# Reading an antibody interface on a GIY-YIG domain

A lysine at the end of a helix stands out at this site on a GIY-YIG domain-containing protein from Candidatus Omnitrophota. All structures and binding outcomes here are computed, not measured.

Target: MRRKTLVVRKESKREGRFWAYIVECIDGTYYTGFTNDLEKRIKRHNDGLASKYTRSRLPVKFVWTKEYRQLGLALKAEIMIKGLTRLQKESLVKGKQL

Starting antibody Fv: VH: EVKLHQSGAELVNPGASVKISCKAPGYGLGNKPTEWVKQRPGHGLEWIGEILPSIGRTNYNEKFKDKATFTADTSSNTAYMQLSSLTSDDSAVYYCAKGYFSYWGQGTTVTVSS VL: DIELTQSPSSMYASLGERVTITCKASQDVSDLLNWFQQKPGKSPKTLIYHANRLEDGVPSRFSGSGSGQDYSLIISSLEFEDMGIYYCLQRRGRRHTFGGGTKLELK

Co-folded model of the target and the binder:
Amino acid sequence: MRRKTLVVRKESKREGRFWAYIVECIDGTYYTGFTNDLEKRIKRHNDGLASKYTRSRLPVKFVWTKEYRQLGLALKAEIMIKGLTRLQKESLVKGKQL
Amino acid sequence: EVKLHQSGAELVNPGASVKISCKAPGYGLGNKPTEWVKQRPGHGLEWIGEILPSIGRTNYNEKFKDKATFTADTSSNTAYMQLSSLTSDDSAVYYCAKGYFSYWGQGTTVTVSS
Amino acid sequence: DIELTQSPSSMYASLGERVTITCKASQDVSDLLNWFQQKPGKSPKTLIYHANRLEDGVPSRFSGSGSGQDYSLIISSLEFEDMGIYYCLQRRGRRHTFGGGTKLELK
């Protein structure tokens, strides 16, 4: 298993401000990510510097965010959200709990 | 069903400002975008803009960028819209909505006296 | 901004009748289109989101169809409580736009 798909045990307890998020692209598709700086991340997306997927589908906007105090929690949330179906993501975006 | 609660009706003088509140029940709803909508008597619905409360990012309809100012207080799950320099054209019912318009407030009537 | 043109602007229909309301966009909205019902003195209520997804608690007689620039709201069998004004909304990109509305009255 690749290291970047698993949070290193000591680093996963690192405290700070972290977010998992969903952006909606211009074509209505979703992209899921995580960051320690929402403003910087959305700017990178819209500058075409963040992801191949979003680069061809600009502009993008946040439609869901959630803050976590530990890095590992945000990474776990990102992995969980990436595994959701489109309809499940829509429910999350509309304010329903998982 | 989730219901948003808006502040009460306002009767105001021309040139004044008004601040409308929109409170969502429950934790975490403050992170969802809040949409603001205007409806004048005899007119349809008009989108004013939105705020993402978690970071305070706003997106205004250009028509309202000099009229409306959005703020939010995530600790109380409340979003606010301030309307400034009021004229008779601002007399309307104002709605808030959340969850991609799945949840609406009851509306706040603003009447600008002539 | 993307303009939405609703048709008809008003109509009368009988109980049990199939009703179709259309919303034409000035450009592709990629199924990012919602339908609302507004009864006199009340807030709008969402019926359909993402062109054809039925909102929770909305009767199954309501449905949405269409793609690209052309969308429809369908009421398969009109009921007494369906009287009101119906609006479409597009949410493509950064700006949202409502249609002009369709007033539905019972005969």
């Amino acid at each position: 298993m690749r290291r970047k798909t698993l949070v290193v045990r000591k680093e996963s307890k690192r405290e700070g401000r972290f977010w998992a998020y969903i952006v909606e692209c211009i074509d209505g598709t979703y992209y899921t990510g995580f960051t320690n700086d929402l403003e910087k991340r959305i700017k990178r997306h819209n500058d075409g510097l963040a992801s191949k997927y979003t680069r061809s589908r600009l502009p993008v906007k946040f439609v869901w965010t959630k803050e976590y105090r530990q890095l590992g929690l945000a990474l776990k949330a990102e992995i969980m959200i990436k595994g959701l179906t489109r309809l499940q993501k829509e429910s999350l975006v509309k304010g329903k709990q998982l | 069903e989730v219901k948003l609660h808006q502040s009460g009706a306002e009767l105001v003088n021309p040139g004044a400002s008004v601040k409308i509140s929109c409170k969502a029940p429950g934790y975490g709803l403050g992170n969802k975008p809040t949409e603001w909508v205007k409806q004048r008597p005899g007119h349809g619905l008009e989108w004013i803009g939105e705020i993402l409360p978690s970071i305070g990012r706003t997106n205004y309809n250009e028509k309202f960028k000099d009229k409306a100012t959005f703020t939010a207080d995530t600790s109380s799950n409340t979003a606010y819209m301030q309307l400034s320099s009021l004229t008779s054209d601002d007399s309307a019912v104002y709605y808030c909505a959340k969850g991609y318009f799945s949840y609406w407030g009851q509306g706040t009537t603003v009447t600008v006296s002539s | 901004d993307i303009e939405l043109t609703q048709s008809p602007s008003s109509m009368y229909a009988s109980l049990g009748e199939r009703v179709t309301i259309t919303c034409k966009a000035s450009q592709d909205v990629s199924d990012l289109l919602n339908w609302f019902q507004q009864k006199p003195g009340k807030s709008p209520k969402t019926l359909i989101y993402h062109a054809n997804r039925l909102e929770d608690g909305v009767p199954s007689r309501f449905s949405g169809s269409g793609s690209g620039q052309d969308y429809s709201l369908i009421i398969s069998s009109l009921e007494f409580e369906d009287m009101g004004i119906y609006y479409c909304l597009q949410r493509r990109g950064r700006r949202h736009t409502f249609g002009g509305g369709t007033k539905l009255e019972l005969k």

That lysine is the target's K94. Numbering is sequential along each chain. Antibody residues are marked heavy-chain or light-chain, and unmarked contact partners belong to the target. The parent is the best design so far.

## Trial 1: heavy-chain Y to S at position 100

Problem: Is this variant predicted to bind more tightly or more loosely than the parent?

Solution: Far more loosely. In CDR-H3, heavy-chain Y100 hydrogen-bonds to E24 and rests against V63 and V93. With serine, the complex cannot be modelled reliably. The small side chain probably cannot reach the glutamate or cover the valines.

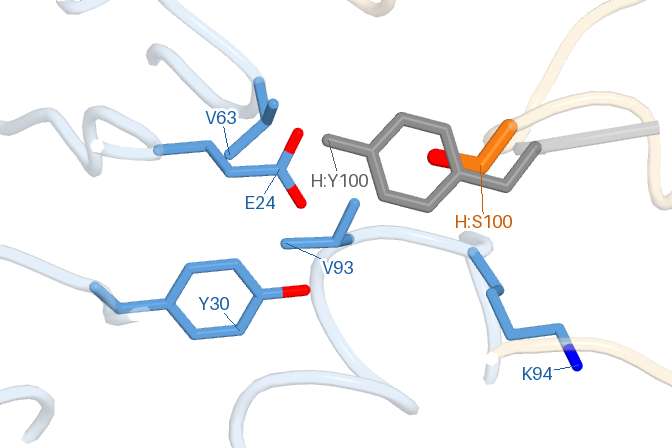
Heavy-chain Y to S at position 100 near E24, V63 and V93, with the old side chain gray, the new one orange and target residues blue. The close-ups each come from a single predicted structure, whose polar contacts are dashed; some don't hold up in repeat predictions, and the text doesn't count them.

## Trial 2: heavy-chain K to Q at position 32

Problem: Is this variant expected to at least match the parent?

Solution: Yes, it far surpasses it and becomes the parent. The CDR-H1 lysine only leans on G95, whereas glutamine hydrogen-bonds to the backbone of L92 and V93 and packs against V93. A neutral amide seems to suit this exposed backbone at the helix end.

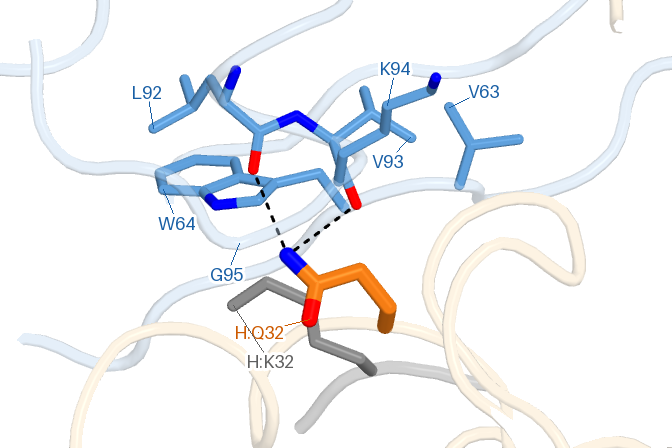
Heavy-chain K to Q at position 32, with L92, V93 and G95.

## Trial 3: heavy-chain N to Q at position 31

Problem: Does this variant lose or gain predicted affinity?

Solution: It gains, and is carried forward. Both amides lie against W64, T65 and K66, pairing backbone to backbone with T65, while heavy-chain Y100 loses its V63 contact. The contacts do not explain this CDR-H1 improvement.

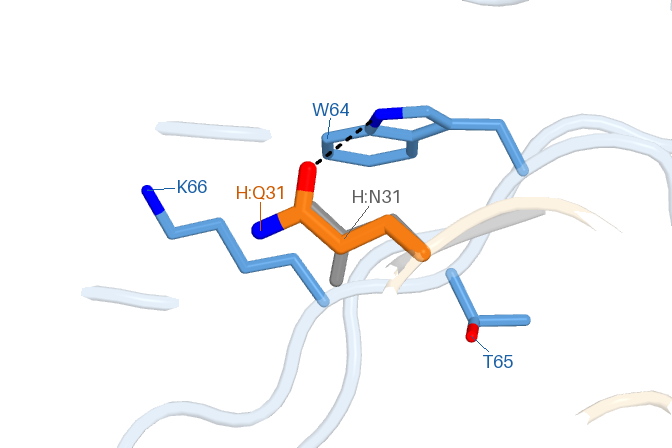
Heavy-chain N to Q at position 31, with W64, T65 and K66.

## Trial 4: light-chain S to W at position 30

Problem: Estimate whether this mutation improves, impairs or maintains binding.

Solution: It likely impairs binding, so the parent stays. Either CDR-L1 residue touches D27, but heavy-chain Y100 stops packing against E24. The bulky ring finds no new partner and may shift the antibody.

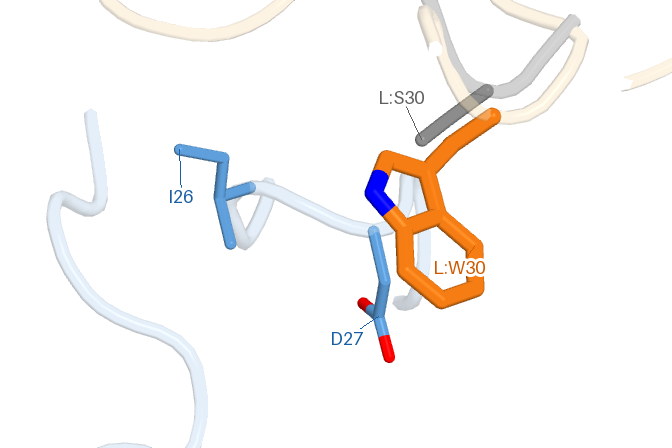
Light-chain S to W at position 30, with I26 and D27.

## Trial 5: light-chain R to M at position 53

Problem: Would this variant be preferred over the parent?

Solution: No, the parent is predicted to bind far better. The CDR-L2 arginine forms a salt bridge with E90 despite the nearby positive R86, while methionine only grazes L87. Heavy-chain contacts also rearrange, with Q31 releasing T65. The lost charge pair probably outweighs any relief from repulsion.

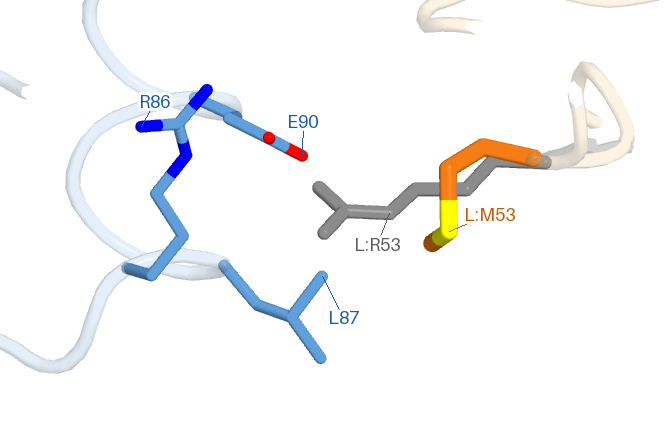
Light-chain R to M at position 53, with R86, L87 and E90.

## Trial 6: heavy-chain P to T at position 33 and I to P at position 55, light-chain G to L at position 93

Problem: Do these mutations favour or disfavour predicted binding?

Solution: They strongly disfavour it. Heavy-chain position 33 gives up V63 and just brushes F62, while position 55 keeps L38 and E39. Light-chain position 93 trades a backbone hydrogen bond to K61 for packing against I26. The loss cannot be assigned to any one mutation.

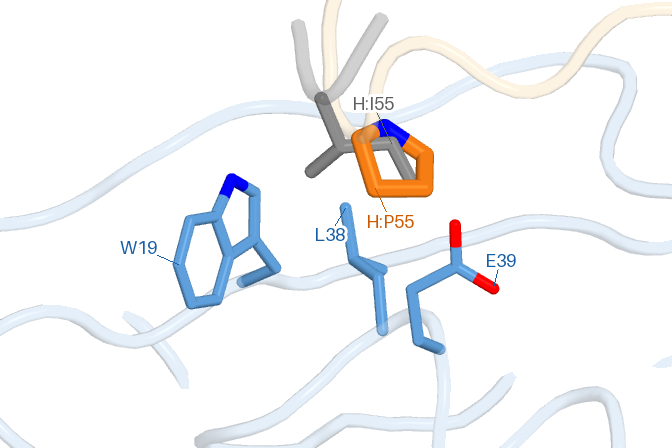
Heavy-chain I to P at position 55, with W19, L38 and E39.

## Trial 7: light-chain G to D at position 93

Problem: Is predicted binding tighter or looser than the parent's?

Solution: Far looser. The CDR-L3 glycine hydrogen-bonds through its backbone to K61, which aspartate hardly reaches despite its opposite charge. Light-chain E55 also loses its salt bridge to K96. The loop may need a backbone shape that glycine adopts most easily.

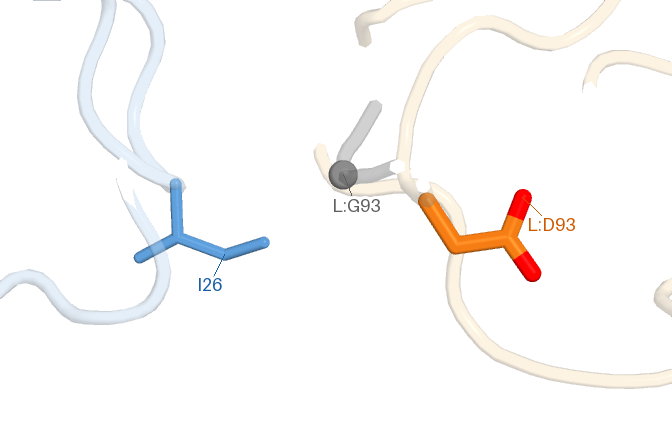
Light-chain G to D at position 93, with I26.

## Trial 8: light-chain Y to E at position 49

Problem: Does this variant equal or exceed the parent in predicted affinity?

Solution: No, it falls short. The framework tyrosine lies against K94. Glutamate keeps that contact and adds a salt bridge, but sits near the negative E90, and light-chain E55 lets go of K96. Repulsion may cancel the new attraction.

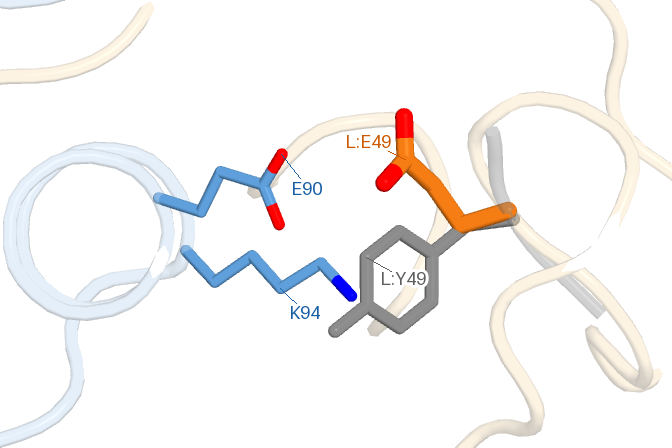
Light-chain Y to E at position 49, with E90 and K94.

## Trial 9: heavy-chain Q to N at position 32 and S to A at position 54, light-chain H to E at position 96

Problem: Is affinity expected to rise or fall?

Solution: It falls. Heavy-chain N32 bonds to the backbone of V63 and V93 instead of L92, and heavy-chain A54 lacks the hydroxyl that bonded to T65. Light-chain E96 forms a salt bridge with K61, which histidine only skimmed. That does not rescue the combination, and the individual effects remain unknown.

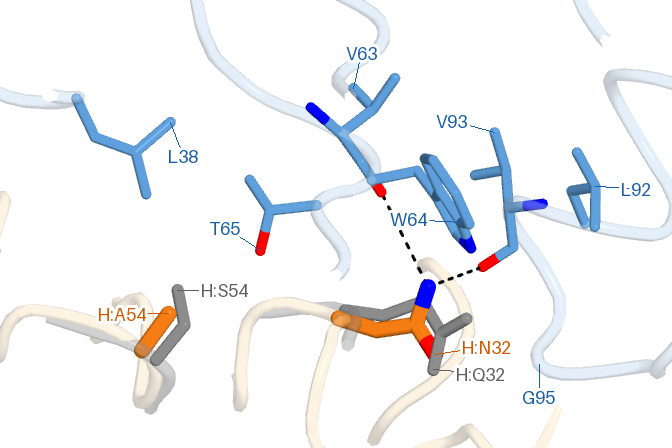
Heavy-chain Q to N at position 32 and S to A at position 54, with V63, T65, L92 and V93.

## Trial 10: heavy-chain Y to N at position 27 and F to Y at position 101, light-chain E to D at position 55

Problem: Estimate how these mutations affect binding.

Solution: They likely improve it, and all three pass into the new parent. Neither heavy-chain position touches the target consistently, before or after. In CDR-L2, the shorter acid keeps the salt bridge to K94 but drops the one to K96. These contacts do not account for the gain, and no mutation can be credited alone.

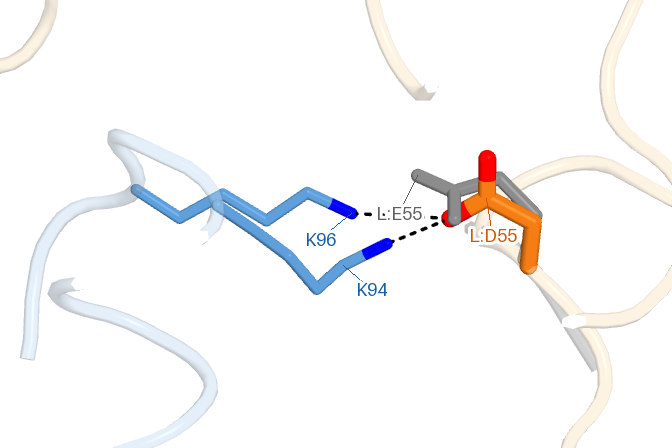
Light-chain E to D at position 55, with K94 and K96.

## Trial 11: light-chain R to Y at position 53

Problem: Would this variant engage the target better than the parent?

Solution: No, its predicted binding is much weaker. Arginine lies along L87 and pairs with E90, which tyrosine scarcely contacts. Light-chain Y49 also loses its hydrogen bond to E90. As with methionine, the missing positive charge is a plausible cause.

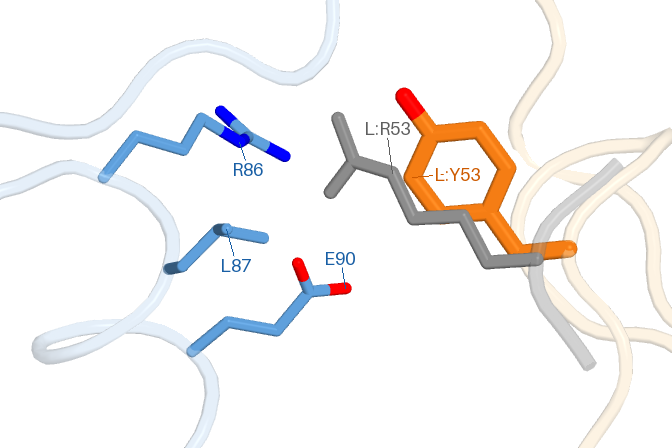
Light-chain R to Y at position 53, with R86, L87 and E90.

## Trial 12: light-chain D to G at position 55

Problem: Comment on this mutation's expected effect on binding.

Solution: It disfavours binding. Glycine loses the salt bridge to K94 and has no lasting target contact. Light-chain D56 pairs with K94 instead, but heavy-chain Q31 slips off W64 and T65. The neighbouring acid appears to be an incomplete substitute.

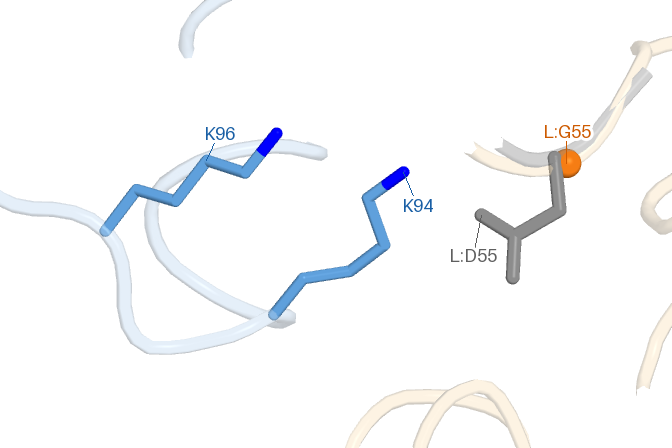
Light-chain D to G at position 55, with K94 and K96.

## Trial 13: heavy-chain L to Y at position 52

Problem: Is this variant a tighter or a looser binder in the model?

Solution: A far looser one. The CDR-H2 leucine fits against F62 and T65, while tyrosine keeps only F62. The rigid ring may fit poorly here, though with new contacts forming at heavy-chain Q32 and I55, the size of the drop is unexplained.

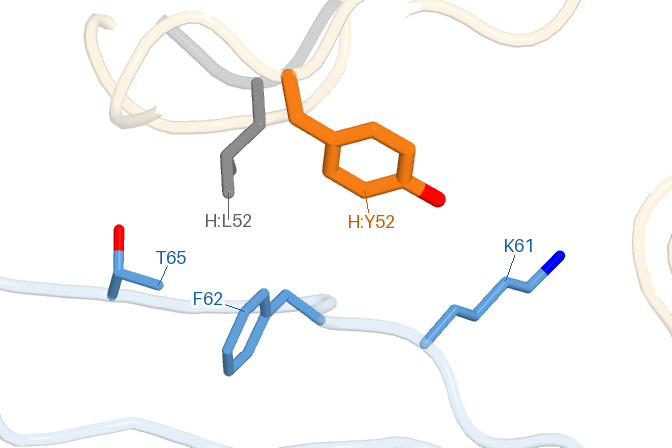
Heavy-chain L to Y at position 52, with K61, F62 and T65.

## Trial 14: light-chain G to Q at position 93

Problem: Is this variant predicted to be at least as good as the parent?

Solution: No, it is weaker. The backbone hydrogen bond to K61 disappears, and glutamine finds no stable partner. Leucine and aspartate lose the same bond, suggesting that a side chain here disturbs the loop whatever its chemistry.

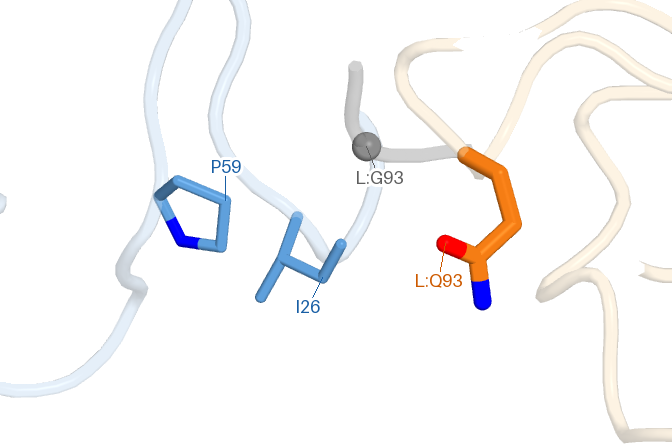
Light-chain G to Q at position 93, with I26 and P59.

## Trial 15: heavy-chain Q to E at position 31

Problem: Does this variant gain or lose computed affinity?

Solution: It loses a great deal. Glutamate gives up the packing on W64 and the backbone pairing with T65, only grazing T65, K66 and E67. Heavy-chain Q32 also releases L92 and V93. Since asparagine and glutamine both hold this strand, the negative charge, perhaps repelled by E67, is the likely problem.

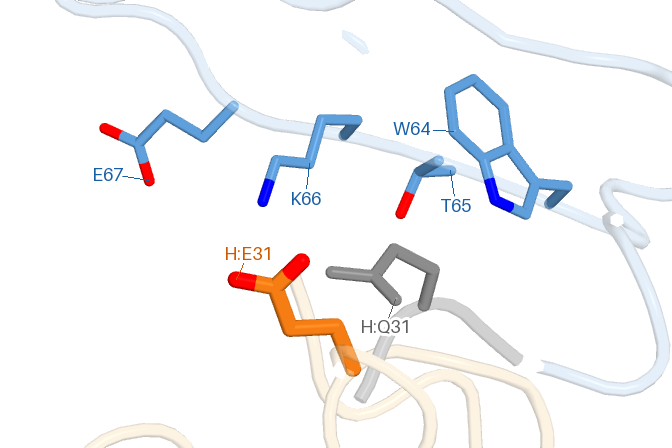
Heavy-chain Q to E at position 31, with W64, T65, K66 and E67.

## Trial 16: light-chain S to Q at position 30, Y to E at position 49 and G to D at position 93

Problem: Estimate whether these mutations improve, impair or maintain binding.

Solution: They likely impair it severely. In the parent, these positions contact D27, E90 with K94, and K61, respectively, but the variant yields no trustworthy complex. The mutations at positions 49 and 93 each lower predicted affinity alone in an earlier parent, while the share of position 30 is unknown.

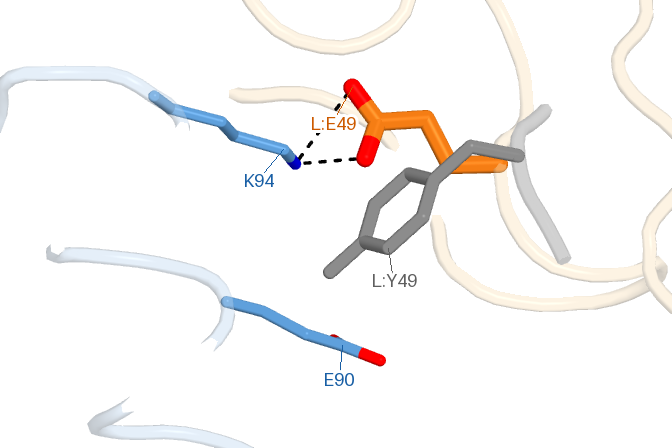
Light-chain Y to E at position 49, with E90 and K94.

## The resulting design

The best design comes from trial 10 and is predicted to bind far better than the start, with a confidently modelled interface. It carries heavy-chain N27, Q31, Q32 and Y101, and light-chain D55.

Final sequence: VH: EVKLHQSGAELVNPGASVKISCKAPGNGLGQQPTEWVKQRPGHGLEWIGEILPSIGRTNYNEKFKDKATFTADTSSNTAYMQLSSLTSDDSAVYYCAKGYYSYWGQGTTVTVSS VL: DIELTQSPSSMYASLGERVTITCKASQDVSDLLNWFQQKPGKSPKTLIYHANRLDDGVPSRFSGSGSGQDYSLIISSLEFEDMGIYYCLQRRGRRHTFGGGTKLELK

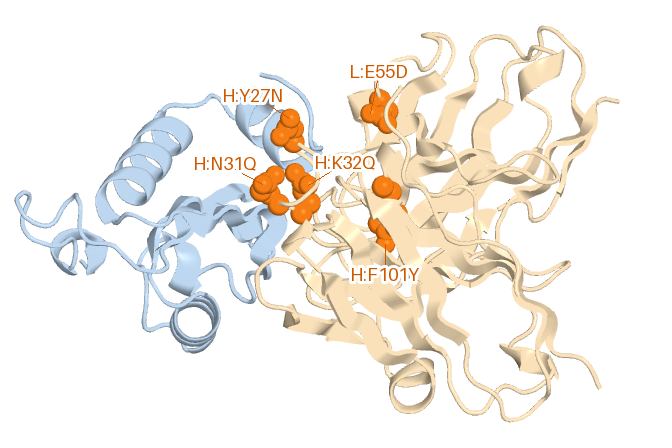
The final complex, with the target pale blue, the antibody pale orange and side chains that differ from the start as orange spheres.

## What this target wants

On the heavy chain, the predictions favour tyrosine at position 100, reaching E24 and Y30 while packing against V93 and K94. They favour neutral glutamines at positions 31 and 32, for the W64 to K66 strand and the L92 backbone, and leucine at position 52 against F62 and T65.

On the light chain, they favour arginine at position 53 for E90, an acid at position 55 for K94, tyrosine at position 49 touching both, and glycine at position 93 for the backbone bond to K61. The salt bridges from heavy-chain R57 to E39, light-chain D56 to K96 and light-chain R91 to E24 are present in the final model but untested.

The predictions argue against shrinking heavy-chain Y100, removing the charge at light-chain position 53 or 55, and adding a side chain at light-chain position 93. They also disfavour large rings at heavy-chain position 52 or light-chain position 30, and glutamate at heavy-chain position 31 or light-chain position 49, where target lysines have acidic neighbours.